Designing an antibody Fv against a Paenibacillus copper amine oxidase N-terminal domain-containing protein

Target sequence: MDEKVLEFEQLPILVDGTTLVPMRKIFESLGAEIEWHAETSTVTAHKGQTTIQLTIDSDSAIINGELTKLDAPPIIKIGVTLVPVRFISESLGTKVEWKETTKTVQITSN

Starting heavy and light chains, each numbered sequentially: VH: EVQLQESGPGLVKPSQSLSLTCTVTGYSITGPYSWNWLRQLPGNKLEWMGYIAFGGYVYYNPSLKRRISITRDTSKNQFFLQLNSVTTEDTATYYCARTPITSLSEDVYWGQGTSVTVSS VL: DIQMTQTTSSLSASLGDRVTISCRASQDIYKDLNWYQQKPDGTVKLLIYYSSNLRSGVPSRFSGSGSGTDYSLTISNLDQDDIATYFCQQGYGITWTFGGGTKLEIK

This is the structural model for those sequences.
């Protein structure tokens, strides 16, 4: 069981009770490849056989071709894409937790 | 060149609803931008009211959330403001604006503004 | 909400002068700060985005600076066309907020 603790310069943002966290640093630490598509404001992520497509300001995502409802839309703040922390856990099959007291993201694989 | 134009009644009675239309030309409102309503209250008080995202998701200023509705008609390339239960404190110049998804972009365009008076 | 303060509501200067308009945020906004010009007829235009980036077509005598909570707009070589009200606006929060504006008059 591998545990990772990530620190962020930017704090997570709370939107209607949903915690949004920086996507790129977390996904890349888990071995996912991320591409930004400016013309459609979408992020595509790939890890193994999993393909994810997110659109900024849309509360739905596509996971392996299937539409999935998000707890809150992804947003961009100061060049950083923020997504619901629960979406990361569910899409990558990892336990991802925000720790308010230390202002860190804890990642537990397997 | 993208252009935004506000339209609607300039006079609304207290307790009624204020309805405004923003007509967009030169760009589709389904393009990846935010489609905003703003107003300028007396004393130079600019207030962001909310936006409808290009995919249809809507964000509201919490101070207005119980009274405001922002909708769109993509076939007419228009988006709309409805503000319910108005009082004289809603007298303002109303603007629509297109703003970028990211703060690192200069693609910001405001309409000319339309004056709305709430009065008996 | 993040409060934006422009302590100077009105400013008089002469043609050719350099003026600086200040804007302070109630918290760090990470340079997510825009400057707008509102002409007397009510038209609003973006001048500066992301604290210091000059919008295409805006004269180079306009400049912005700042970080953290303290930001400023500088207008050099004042021209008659610069008669306007200037607003700062933060875009970091979910709710965008504006400063109270600084009205520039030329003597």
């Amino acid at each position: 069981m591998d545990e990772k603790v990530l620190e962020f310069e930017q704090l997570p943002i709370l939107v209607d009770g949903t915690t949004l966290v920086p996507m790129r640093k977390i996904f890349e630490s888990l071995g996912a490849e991320i591409e930004w598509h400016a013309e459609t404001s979408t992020v595509t992520a790939h890890k193994g056989q999993t393909t994810i497509q997110l659109t900024i300001d849309s509360d739905s995502a596509i996971i392996n071709g299937e539409l999935t409802k998000l707890d809150a839309p992804p947003i961009i703040k100061i060049g950083v894409t923020l997504v619901p922390v629960r979406f990361i856990s569910e899409s990558l099959g990892t336990k991802v937790e925000w720790k308010e007291t230390t202002k860190t993201v804890q990642i537990t694989s397997n | 060149e993208v252009q935004l134009q506000e339209s609607g009644p300039g006079l609304v009675k207290p307790s009624q609803s204020l309805s405004l239309t923003c007509t967009v030309t030169g760009y589709s409102i389904t393009g990846p931008y935010s489609w905003n309503w703003l107003r300028q209250l007396p004393g130079n008080k600019l207030e962001w009211m909310g936006y409808i995202a290009f995919g249809g998701y809507v964000y509201y200023n919490p101070s207005l959330k119980r009274r405001i509705s922002i909708t769109r008609d993509t076939s007419k390339n228009q988006f709309f403001l409805q503000l319910n239960s108005v009082t004289t404190e809603d007298t303002a110049t109303y603007y629509c604006a297109r703003t970028p998804i990211t703060s690192l972009s200069e693609d910001v365009y405001w309409g000319q503004g339309t004056s709305v008076t709430v009065s008996s | 909400d993040i409060q934006m303060t422009q302590t100077t509501s009105s400013l008089s200067a002469s043609l050719g002068d350099r003026v600086t308009i200040s804007c302070r945020a109630s918290q760090d906004i990470y340079k997510d700060l825009n400057w707008y010009q509102q002409k007397p007829d009510g038209t609003v235009k973006l001048l500066i985005y992301y604290s210091s980036n000059l919008r295409s077509g805006v004269p180079s005598r306009f400049s912005g600076s700042g970080s953290g909570t303290d930001y400023s707009l500088t207008i050099s070589n004042l021209d008659q066309d610069d008669i306007a009200t200037y607003f700062c606006q933060q875009g970091y929060g979910i709710t965008w907020t504006f400063g109270g504006g600084t009205k520039l008059e030329i003597k």

All structures and outcomes here are computed predictions, and none has been checked by experiment.

1. Light G91K gives a much poorer predicted binder than the starting design. In CDR-L3, light G91 hydrogen-bonds through its backbone to target K77, and with lysine here the complex cannot be modelled with confidence. A long, positive side chain may be hard to accommodate beside a target lysine. The starting design remains the current lead.

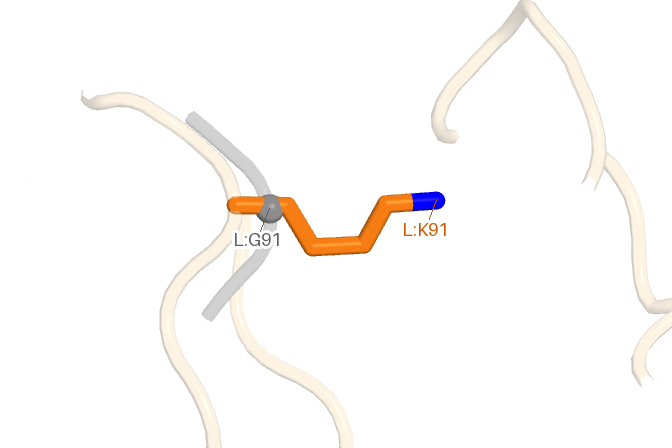
Light G91K, with no target residue near enough to draw; close-ups show the old side chain in gray, the new one in orange and target residues in blue. In every panel, a dashed line is a polar contact in that particular model; the text goes by what most predictions agree on, which may be fewer bonds.

2. With heavy I101L, the design is a far poorer predicted binder, and the change is dropped. Heavy I101, in CDR-H3, packs against target I56, whereas the leucine variant has no reliable docking arrangement. The two side chains are equally large and both hydrophobic, which suggests that the site depends on shape, perhaps isoleucine's branch next to the backbone.

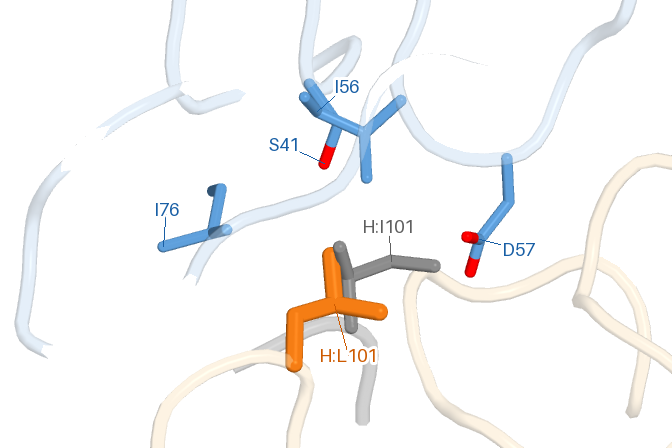
Heavy I101L with target S41, I56, D57 and I76.

3. Heavy S34Y makes a poorer predicted binder. The small CDR-H1 serine only grazes target D57, and substituting tyrosine leaves the binding mode uncertain. There may be too little room for an aromatic ring. The serine stays.

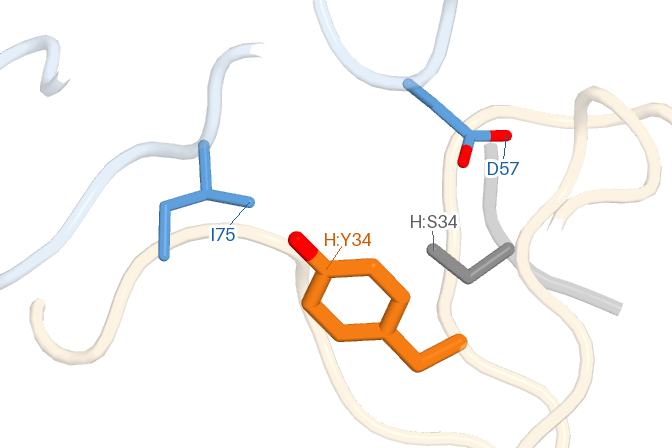
Heavy S34Y with target D57 and I75.

4. Heavy Y59T/light Y92Q yields a much poorer predicted binder and is discarded. Heavy Y59, in CDR-H2, packs on and hydrogen-bonds to target D57. Light Y92, in CDR-L3, rests against target Q10 and makes a backbone hydrogen bond to target K77. Without both rings, no dependable complex emerges. Lost packing is a plausible cause, but the effect cannot be divided between the two changes.

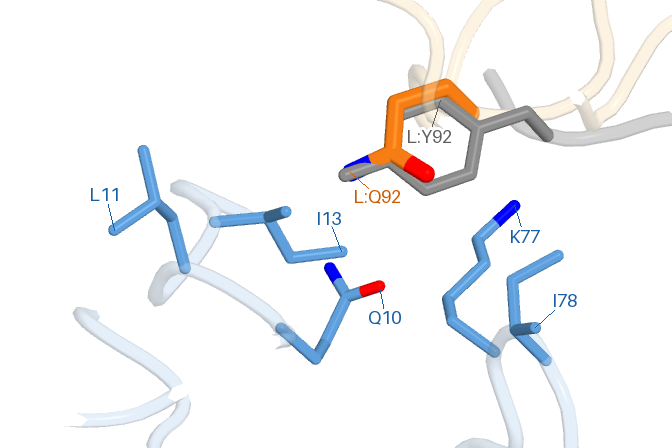
Light Y92Q with target Q10, L11, I13, K77 and I78.

5. Heavy T102N is a better predicted binder. The CDR-H3 threonine hardly reaches target I76, while asparagine packs on it and hydrogen-bonds to the backbone of target G79. Its neighbors engage too: heavy S103 bonds to the backbone of target I78, and heavy L104 packs on that residue. Light Y30 shifts from target I78 to target L11. The longer amide probably helps seat CDR-H3 against this target loop. This design becomes the current lead.

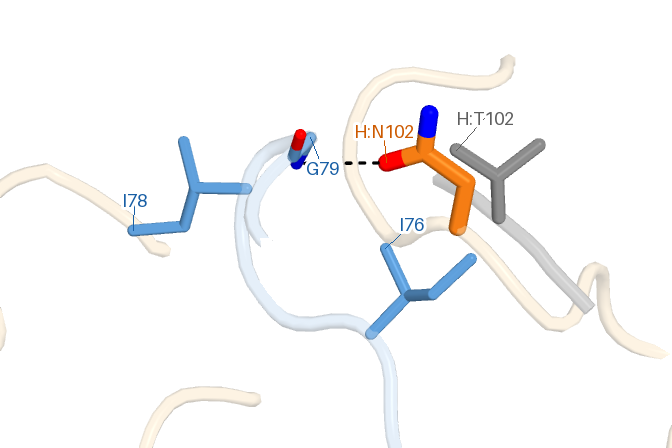
Heavy T102N with target I76, I78 and G79.

6. Heavy I101F produces a far poorer predicted binder than the current lead. The isoleucine now packs against both target I56 and I76, and with phenylalanine the Fv cannot be placed confidently. Together with the leucine result, this points to a close-fitting site where hydrophobicity alone is not enough. Isoleucine is retained.

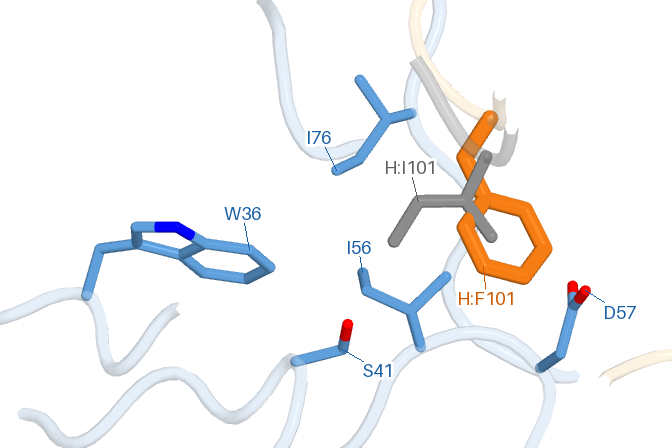
Heavy I101F with target W36, S41, I56, D57 and I76.

7. After heavy F54N, the design is about as good a predicted binder as before. The CDR-H2 phenylalanine lies against target S41 and T55, and asparagine makes no consistent contact. Packing on these small polar residues apparently contributes little. The current lead is unchanged.

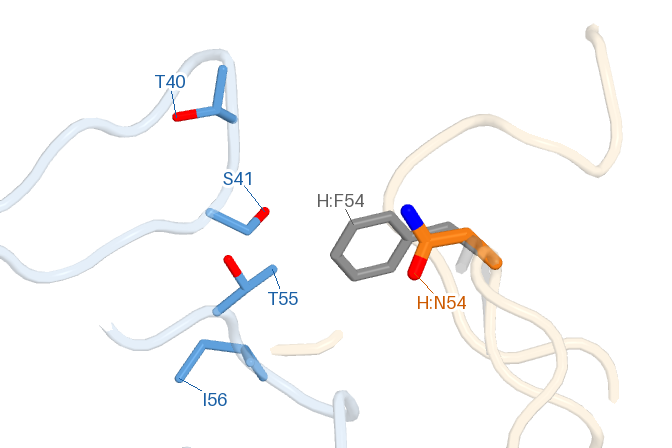
Heavy F54N with target T40, S41, T55 and I56.

8. Light Y30V is neither a better nor a poorer predicted binder, and is not kept. In CDR-L1, the tyrosine packs on target L11, whereas valine only brushes target E9 and I78. Light Y92 also loses its packing on target I13. This part of the interface seems to tolerate a smaller side chain.

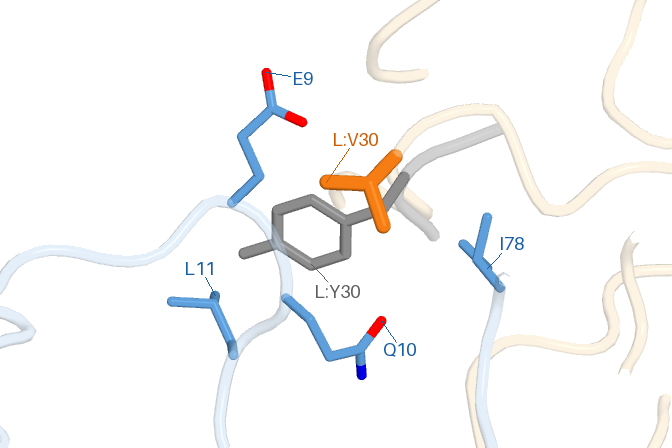
Light Y30V with target E9, Q10, L11 and I78.

9. A much poorer predicted binder results from light D32L. Both aspartate and leucine at this CDR-L1 position pack on target I78, but light G93 loses its backbone hydrogen bond to target K77. These contacts hardly explain so large a drop. The aspartate may support the neighboring loop or offset the charge of target K77, and it stays.

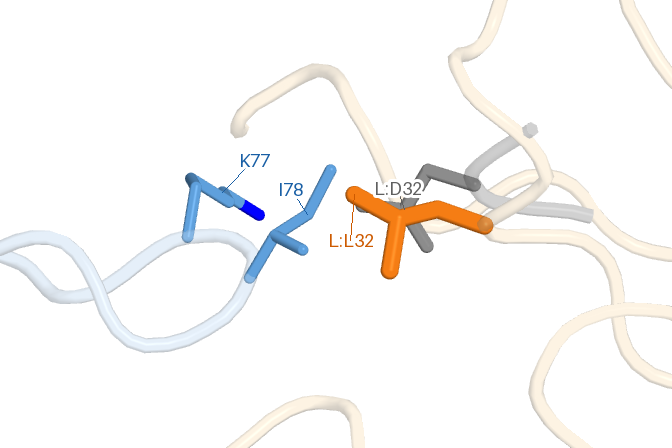
Light D32L with target K77 and I78.

10. Light G93Y gives a better predicted binder. The CDR-L3 glycine's backbone hydrogen bond to target K77 gives way to glancing tyrosine contacts with target L11, P12, I13 and K77. Elsewhere, light Y92 gains a hydrogen bond to target Q10, light Y30 packs on target E9, and heavy F54 trades target S41 for target I56. Since the new ring touches so lightly, the benefit may come from repositioning its neighbors. The change joins heavy T102N in the current lead.

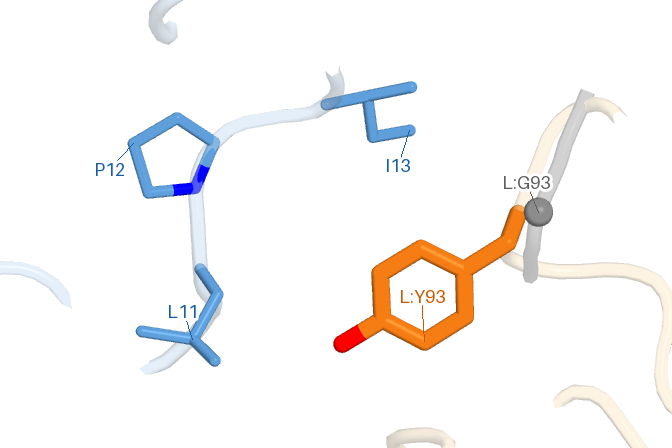
Light G93Y with target L11, P12 and I13.

11. Heavy V108T leaves an essentially equivalent predicted binder. Neither residue at this CDR-H3 position holds a contact with the target, so exchanging a methyl for a hydroxyl probably goes unnoticed at the interface. The change is not carried forward.

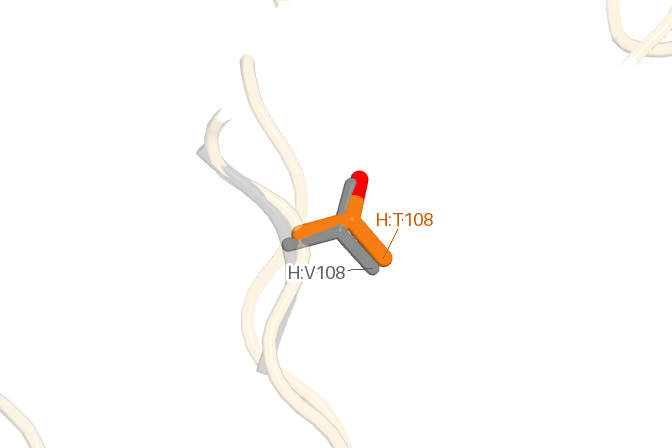
Heavy V108T, with no target residue near enough to draw.

12. With heavy Y57F, the design is a poorer predicted binder. Either ring at this CDR-H2 position packs on target D59 and P73. However, nearby heavy Y59 gains packing on target P73 and loses its hydrogen bond to target D57. The hydroxyl of heavy Y57 may help keep the two rings aligned against this acidic loop. The tyrosine stays.

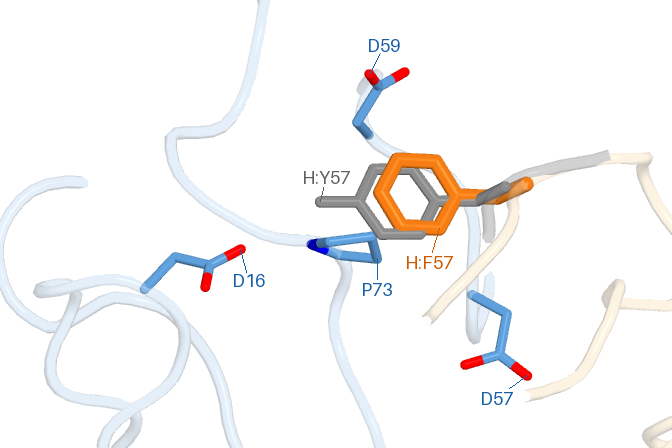
Heavy Y57F with target D16, D57, D59 and P73.

13. Heavy N102T, a return to the starting residue, makes a poorer predicted binder. The hydrogen bond to the backbone of target G79 disappears, and packing on target I76 fades to a slight touch. Heavy F54 also lets go of target T55 and I56. This mirrors design 5 and supports a role for the amide even with light Y93 present. The current lead keeps asparagine.

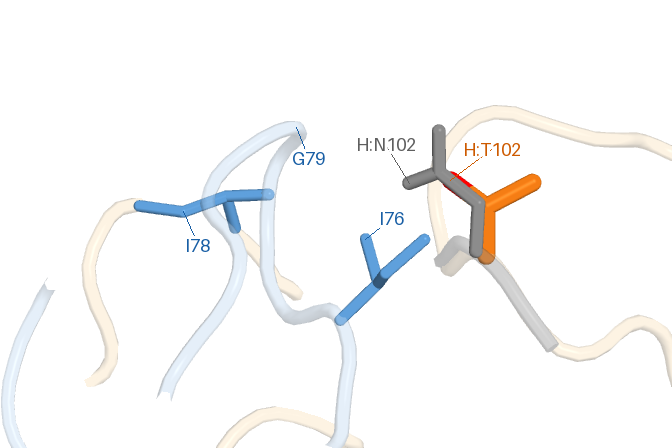
Heavy N102T with target I76, I78 and G79.

14. Heavy Y51R/G55T, both in CDR-H2, is a better predicted binder. Heavy Y51, which initially hydrogen-bonded to target D57, by now only skims it, and the arginine sits near the like charge of target K77. Heavy G55 has no lasting contact, while threonine hydrogen-bonds to the backbone of target D57 and packs on target D57 and S58. Heavy F54 loses target I56. The threonine contacts look favorable and the charge pairing does not, but neither change is tested alone. Both enter the current lead.

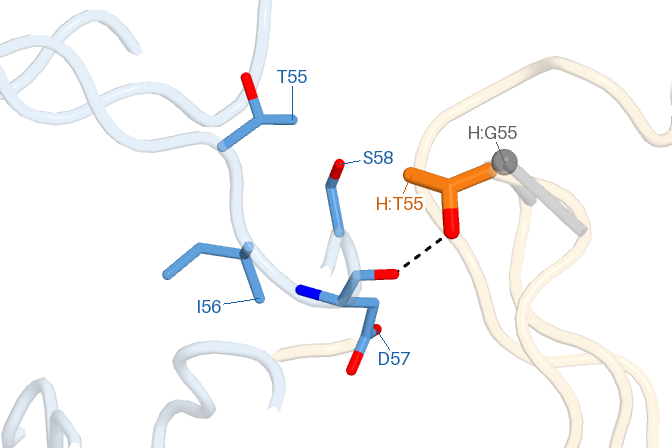
Heavy G55T with target T55, I56, D57 and S58.

15. Heavy V108T/light G91D gives a comparable predicted binder. Heavy position 108 again stays clear of the target. Light D91 preserves the backbone hydrogen bond to target K77 and adds a salt bridge to it, with no net gain, perhaps because burying the charges offsets their attraction. The contrast with design 1 suggests that this position accepts a short acid more readily than a long base, though the backgrounds differ. Neither change is kept.

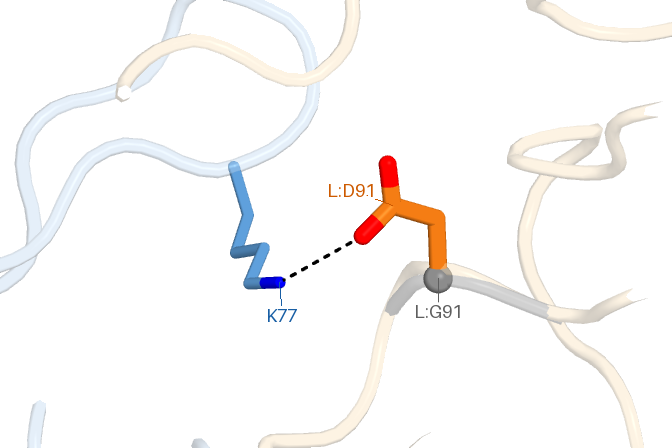
Light G91D with target K77.

16. Heavy V108T/light I29V is also much the same as a predicted binder. Neither the CDR-H3 nor the CDR-L1 position makes steady contact with the target, before or after, which fits the lack of effect. The current lead stands.

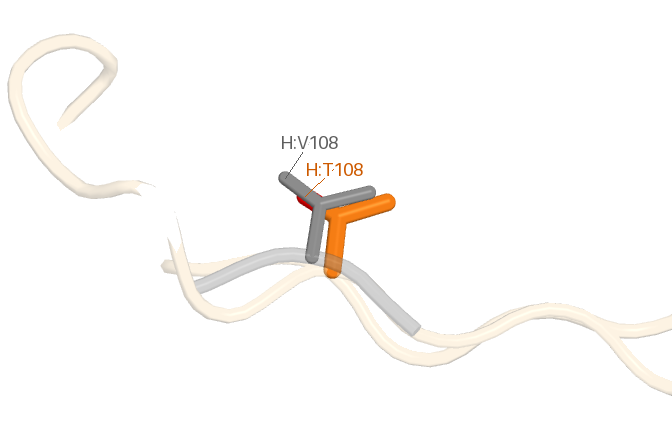
Heavy V108T, again with no target residue close enough to show.

The best design overall is design 14, carrying heavy Y51R/G55T/T102N and light G93Y. It is a much better predicted binder than the starting design, and its interface is modelled with confidence.

Final heavy and light chains: VH: EVQLQESGPGLVKPSQSLSLTCTVTGYSITGPYSWNWLRQLPGNKLEWMGRIAFTGYVYYNPSLKRRISITRDTSKNQFFLQLNSVTTEDTATYYCARTPINSLSEDVYWGQGTSVTVSS VL: DIQMTQTTSSLSASLGDRVTISCRASQDIYKDLNWYQQKPDGTVKLLIYYSSNLRSGVPSRFSGSGSGTDYSLTISNLDQDDIATYFCQQGYYITWTFGGGTKLEIK

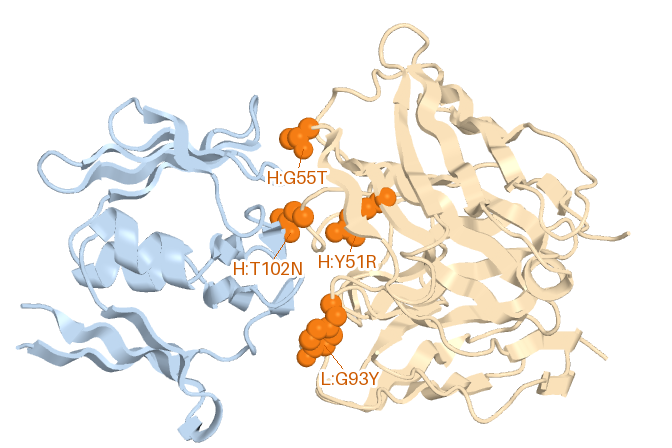
The whole final complex, with the target in pale blue, the binder in pale orange and side chains that differ from the start as orange spheres.

Against this target, the predictions favor a binder that combines close packing with hydrogen bonds to the target's backbone. CDR-H3 does best with isoleucine at heavy 101 against target I56 and asparagine at heavy 102 reaching target I76 and G79, with heavy S103 and L104 holding target I78. Around target D57 to D59, they favor tyrosine at heavy 57 and the heavy R51/T55 pair, with heavy Y59 bonding to target D57. On the light chain, they favor aspartate at 32, glycine or aspartate at 91 beside target K77, and tyrosine at 93, next to light Y92, which spans target Q10 to I78. Light I94 on target I13 and V15, and the salt bridge from heavy K65 to target D16, appear in both the starting and final models but are untested.

The predictions disfavor leucine or phenylalanine at heavy 101, threonine at heavy 102, tyrosine at heavy 34, phenylalanine at heavy 57, lysine at light 91, leucine at light 32, and replacing heavy Y59 and light Y92 together with smaller polar residues. Heavy 54 and 108 and light 29 and 30 tolerate the changes tried, with no predicted gain.